# Reshaping a minibinder against a translation initiation inhibitor

The target is a translation initiation inhibitor from Gammaproteobacteria.

Target sequence: MRALPLLILGLLGSPLTAAAGEVPLERHQLGSWETDIGYTGVVRDGDTLHVSGVPCRGADMQAAVRDCYGKLTKILQQFDADSSQVVKETVFTTDMDGLIKAIPERKTFFADGKYPAASWVQISRLFDAEAKLEVEWTVRLK

Starting binder: NEEREREAEALAELFRMASAVLRRAEELKELRERGASEEEIERVEEEIRELMSEIIAFARANGQDPDSFKSYIAFMSGDPEMEDLFDEAEASQ

All structures and effects described here are a model's predictions, plausible but never measured.

## 1. Tyr72→Leu

Tyr72→Leu was predicted to bind worse than the starting design, which remained the current lead. Tyr72, in binder helix 3, had packed against target Trp33, and the variant could not be placed with confidence. Leucine is hydrophobic too, but a flat ring probably suits the tryptophan better.

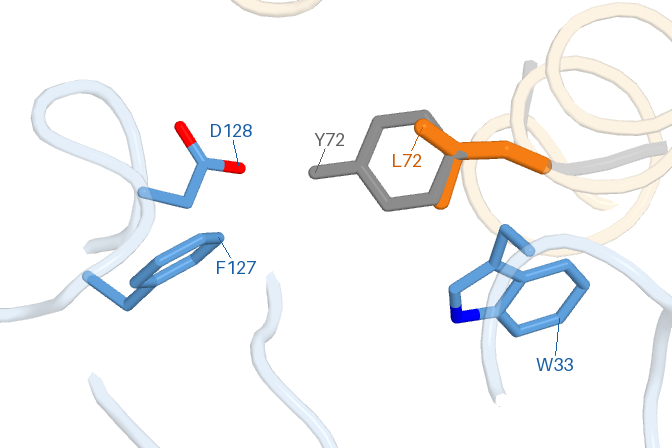
Tyr72→Leu with target Trp33, Phe127 and Asp128, showing the old side chain in gray, the new in orange and the target in blue. Throughout, dashed lines are the polar contacts of just the one model drawn; the discussion ignores those that don't recur across predictions.

## 2. Glu26→Asn and Phe75→Leu

Think of Glu26→Asn with Phe75→Leu as a large predicted downgrade. Glu26, in helix 1, had formed a salt bridge with target Arg57, while Phe75, in helix 3, had rested against target Leu30, Trp33 and Val54. No reliable pose emerged, and losing either the charge or the ring could have been responsible.

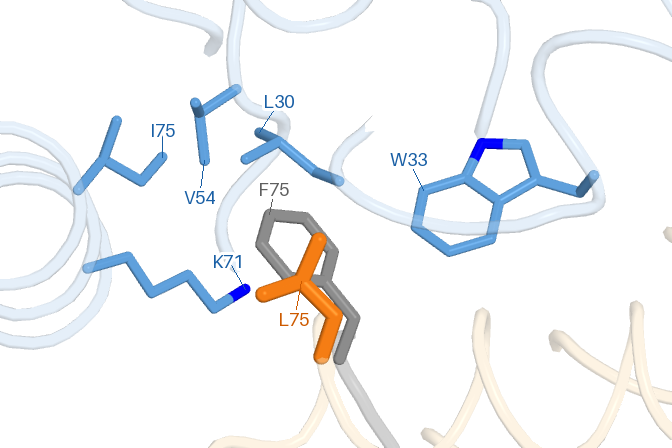
Phe75→Leu with target Leu30, Trp33 and Val54.

## 3. Leu11→Tyr and Phe75→Gln

The computed verdict on Leu11→Tyr with Phe75→Gln was a heavy loss. Leu11, in helix 1, had only grazed target Asp36, and the variant's placement was uncertain. Polar glutamine seems a poor match for the hydrophobic patch under Phe75, though the bulkier tyrosine may also have hurt.

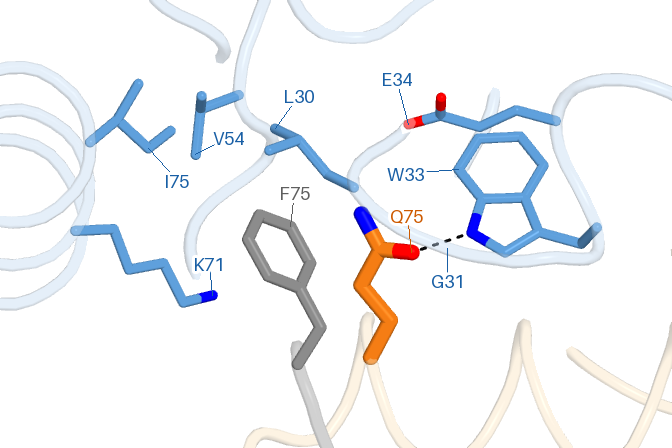
Phe75→Gln with target Leu30, Trp33 and Val54.

## 4. Arg23→Trp, Glu26→Trp, Ser68→His and Tyr72→Gln

With Arg23→Trp, Glu26→Trp, Ser68→His and Tyr72→Gln, binding was expected to be far poorer. The set removed helix 1's salt bridges to target Glu130 and Arg57, and changed both helix 3 positions beside target Trp33. Without a trustworthy pose, no single replacement could be blamed.

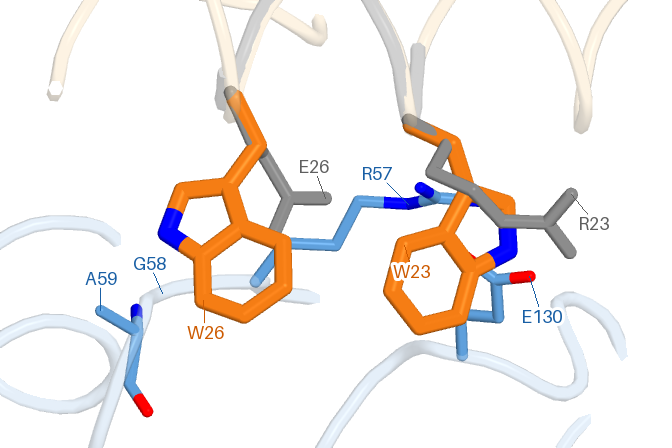
Arg23→Trp and Glu26→Trp laid onto the earlier design's pose, with target Arg57 and Glu130.

## 5. Ser19→Trp and Ser68→His

Ser19→Trp with Ser68→His tightened the predicted hold, and this variant became the current lead. Ser19, in helix 1, had hydrogen-bonded to target Arg57. Tryptophan made a backbone hydrogen bond there and also packed against target Phe127 and Asp128.

Ser68 had hydrogen-bonded to target Ser32 and Asp36 and touched Trp33. Histidine kept the Asp36 bond and packed against all of these residues. Elsewhere, binder Leu11 settled against target Asp36, while binder Phe75 lost target Leu30. The larger rings probably covered more surface, but their contributions were not separated.

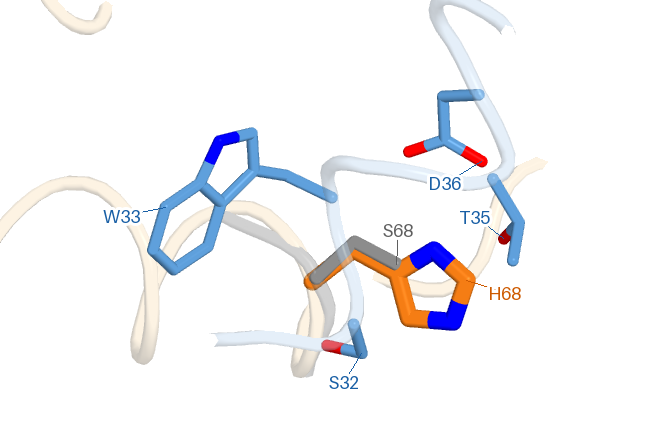
Ser68→His with target Ser32, Trp33 and Asp36.

## 6. Arg23→Asn

Arg23→Asn was predicted to bind better than the current lead and replaced it. Position 23 traded a salt bridge with target Glu130 for a hydrogen bond with target Arg57, and binder Glu26 no longer sat close to the like-charged Glu130. A neutral amide may suit the neighborhood of Arg57 better than another positive charge, even at the cost of a salt bridge.

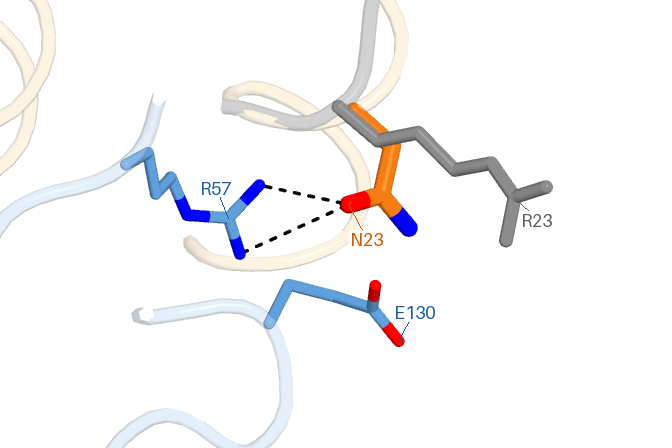
Arg23→Asn with target Arg57 and Glu130.

## 7. Glu5→Arg, Glu26→Asp, Asp67→Glu and Phe69→Met

Together, Glu5→Arg, Glu26→Asp, Asp67→Glu and Phe69→Met were a predicted upgrade, and all were carried forward. The shorter Asp26 kept the salt bridge to target Arg57 without glutamate's packing. Arg5 made no lasting contact, while in helix 3 Glu67 only brushed target Ser32, and Met69 brushed Trp33 and Asp36.

Binder Phe15 gained packing against target Trp33, and binder Ser71 gained a hydrogen bond to target Ser32. The binder may have seated more snugly, though no one replacement could be credited.

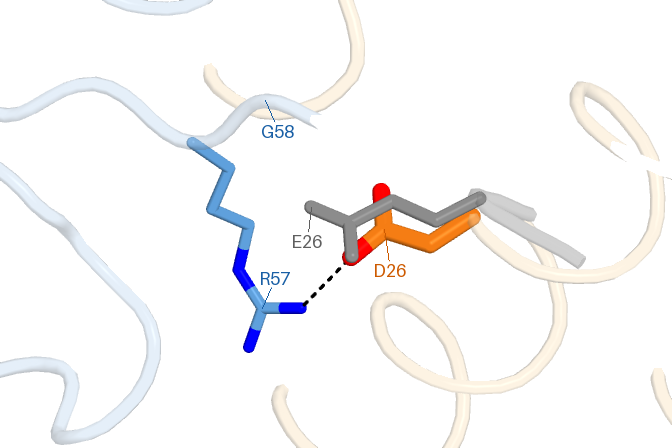
Glu26→Asp with target Arg57 and Gly58.

## 8. Glu90→Ala

The binding prediction for Glu90→Ala was essentially no change, so the current lead stayed. Neither side chain at this helix 4 position touched the target consistently.

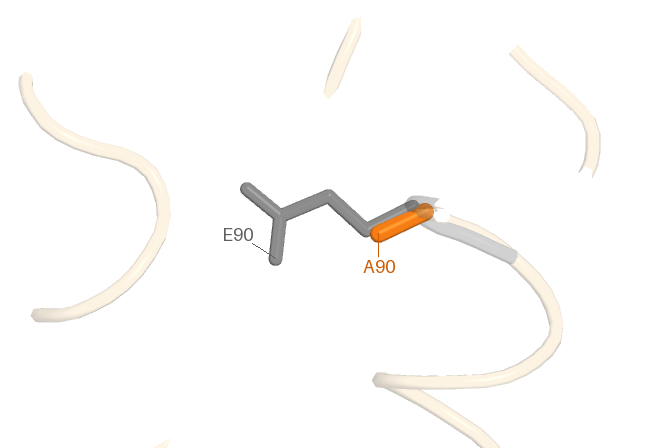
Glu90→Ala, with no target residue close enough to draw.

## 9. Glu45→Arg

With Glu45→Arg, binding was expected to be comparable, and the replacement was not kept. It reversed a charge in helix 2, where neither residue had a steady partner on the target.

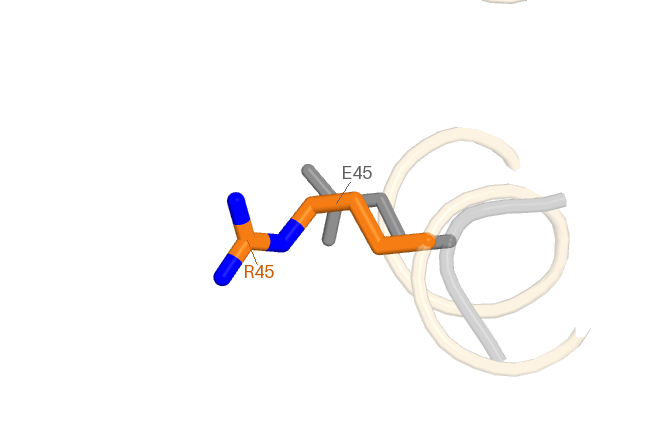
Glu45→Arg, with no target residue near enough to show.

## 10. Gln64→Phe and Asp84→Glu

Gln64→Phe with Asp84→Glu left the modelled hold about as it was, and neither was adopted. Loop position 64 skimmed target Asp36 before and after, so the new ring found little to cover. Position 84, in helix 4, made no regular contact.

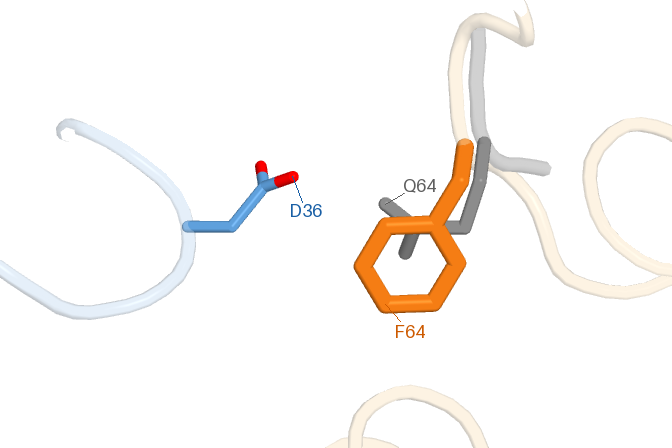
Gln64→Phe with target Asp36.

## 11. Leu11→Ala, Leu22→Phe, Asp26→Glu and Met76→Ile

Leu11→Ala, Leu22→Phe, Asp26→Glu and Met76→Ile were predicted to bind far worse than the current lead. Leu11 had packed on target Asp36, and Leu22 and Asp26 had engaged target Arg57. Met76, in helix 3, had lain against target Pro55 and Asp128, with a backbone hydrogen bond to target Lys71.

The variant had no dependable pose. Branched isoleucine may not fit where flexible methionine did, but the other changes in shape were suspects too.

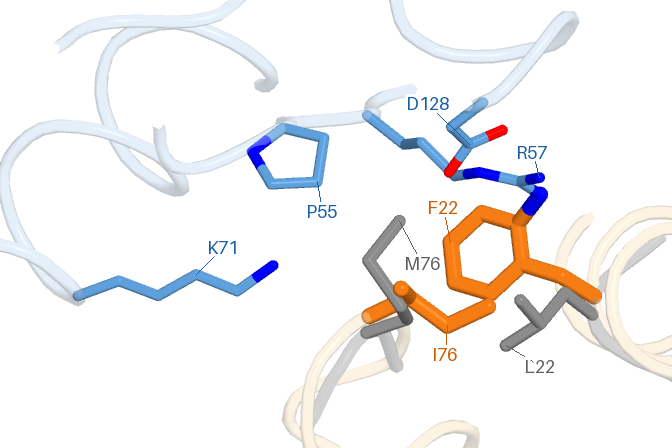
Met76→Ile and Leu22→Phe with target Pro55, Arg57, Lys71 and Asp128.

## 12. Trp19→Ser, Asn23→Arg, Asp26→Glu and His68→Ser

Trp19→Ser, Asn23→Arg, Asp26→Glu and His68→Ser amounted to a steep predicted downgrade. These reversions restored Ser19's hydrogen bond to target Arg57 and Arg23's salt bridge to target Glu130, but put Glu26 near Glu130 again.

Position 19 stopped packing on target Phe127 and Asp128, and position 68 on Ser32 and Asp36. Binder Phe75 reached target Ile75 but lost a backbone hydrogen bond to target Lys71. The recovered polar contacts apparently could not make up for the losses.

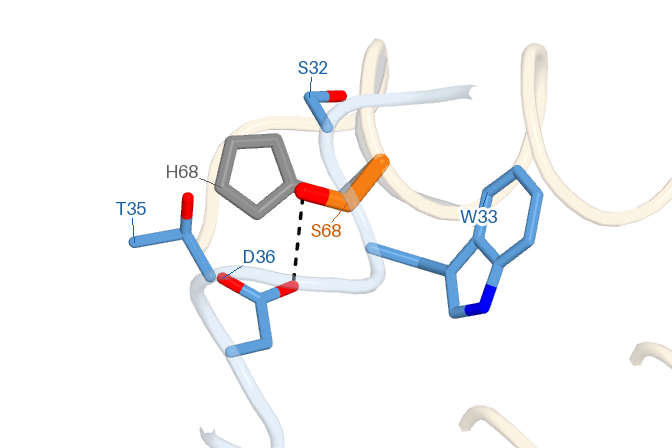
His68→Ser with target Ser32, Trp33 and Asp36.

## 13. Asn23→Ser, Glu67→Lys, Met69→Trp and Ser71→Ala

The computed call on Asn23→Ser, Glu67→Lys, Met69→Trp and Ser71→Ala was a large loss. Ser23 no longer hydrogen-bonded to target Arg57, and Ala71, lacking a hydroxyl, lost the bond to target Ser32. Lys67 and Trp69 made only glancing contact, and binder Phe15 slipped off target Trp33. The missing hydrogen bonds offered a plausible, though not isolated, explanation.

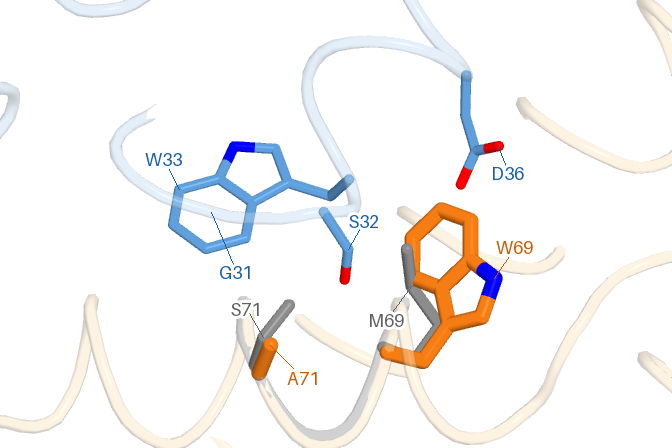
Ser71→Ala and Met69→Trp with target Ser32, Trp33 and Asp36.

## 14. Asn1→Ser and Gln64→Phe

With Asn1→Ser and Gln64→Phe, binding was likely to be similar, by the model's estimate, and the current lead stood. The binder's first residue had no stable contact, and Phe64 again just skimmed target Asp36. Binder His68 picked up packing on target Trp33, without evident benefit.

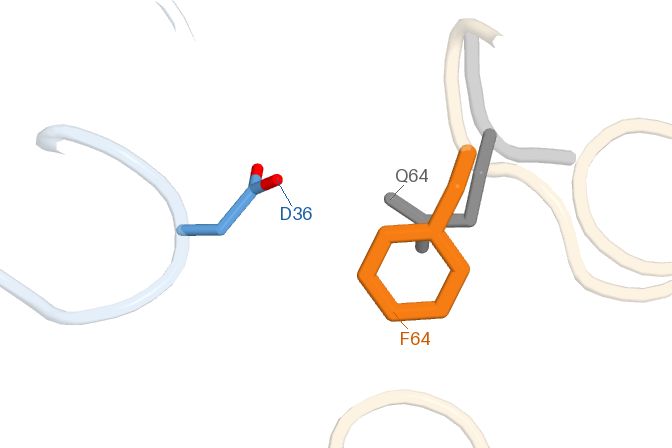
Gln64→Phe beside target Asp36.

## 15. Arg4→Ala and Glu83→Pro

Arg4→Ala with Glu83→Pro left the predicted grip much the same, and neither was kept. These positions, in helices 1 and 4, had no steady target contact, which may be why even a helix-disrupting proline was tolerated. Binder His68 again gained contact with target Trp33.

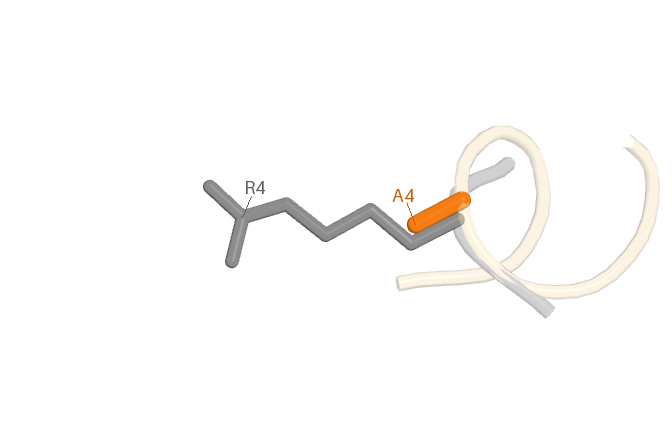
Arg4→Ala, with no target residue within drawing range.

## 16. Leu11→Phe, Glu67→Gln, His68→Arg and Tyr72→Ser

Leu11→Phe, Glu67→Gln, His68→Arg and Tyr72→Ser were predicted to bind much worse than the current lead. Leu11 and His68 had packed on target Asp36, Glu67 had brushed Ser32, and Tyr72 had rested on Trp33. As with every replacement of Tyr72, no convincing pose was found. That again pointed to its ring, although the accompanying changes could have contributed.

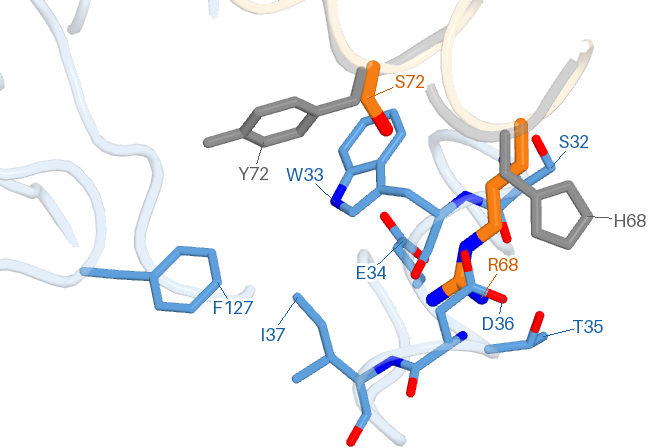
His68→Arg and Tyr72→Ser laid onto the earlier design's pose, with target Ser32, Trp33 and Asp36.

## 17. Trp19→Ser, Asn23→Arg, Asp26→Glu and Glu45→Ile

Think of Trp19→Ser, Asn23→Arg, Asp26→Glu and Glu45→Ile as a predicted downgrade. Helix 1 regained its original contacts with target Arg57 and Glu130, but gave up Trp19's packing and Asn23's hydrogen bond. Ile45 had no lasting contact. The drop was smaller than in variant 12, which also reverted His68, suggesting that the histidine helped in its own right.

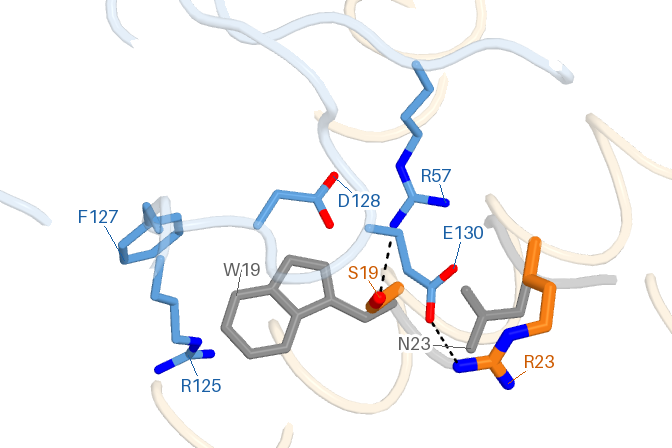
Trp19→Ser and Asn23→Arg with target Arg57, Phe127, Asp128 and Glu130.

## The best design and what this target wants

Variant 7 was the best overall, with a confidently modelled interface and far better predicted binding than the start. It carried Glu5→Arg, Ser19→Trp, Arg23→Asn, Glu26→Asp, Asp67→Glu, Ser68→His and Phe69→Met.

Final binder: NEERRREAEALAELFRMAWAVLNRADELKELRERGASEEEIERVEEEIRELMSEIIAFARANGQDPEHMKSYIAFMSGDPEMEDLFDEAEASQ

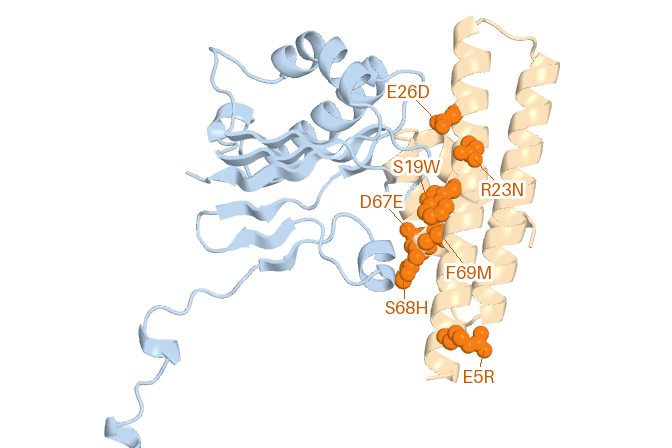
The final complex, with the target in pale blue, the binder in pale orange and the changed side chains as orange spheres.

On binder helix 1, the predictions favor aromatic residues at 15 and 19 against target Phe127, and leucine at 11 beside target Asp36. Around target Arg57, they favor leucine at 22, a neutral amide at 23 and an acid at 26.

On helix 3, they favor aromatic rings at 72 and 75 against target Trp33, histidine at 68 to cover and hydrogen-bond to target Asp36, a small hydroxyl at 71 for target Ser32, and methionine at 76 against target Pro55.

The predictions argue against removing those rings, most directly Tyr72, and against pursuing target Glu130 with arginine at 23. Replacements at the fringe or away from the interface, at binder positions 1, 4, 45, 64, 83, 84 and 90, offered little.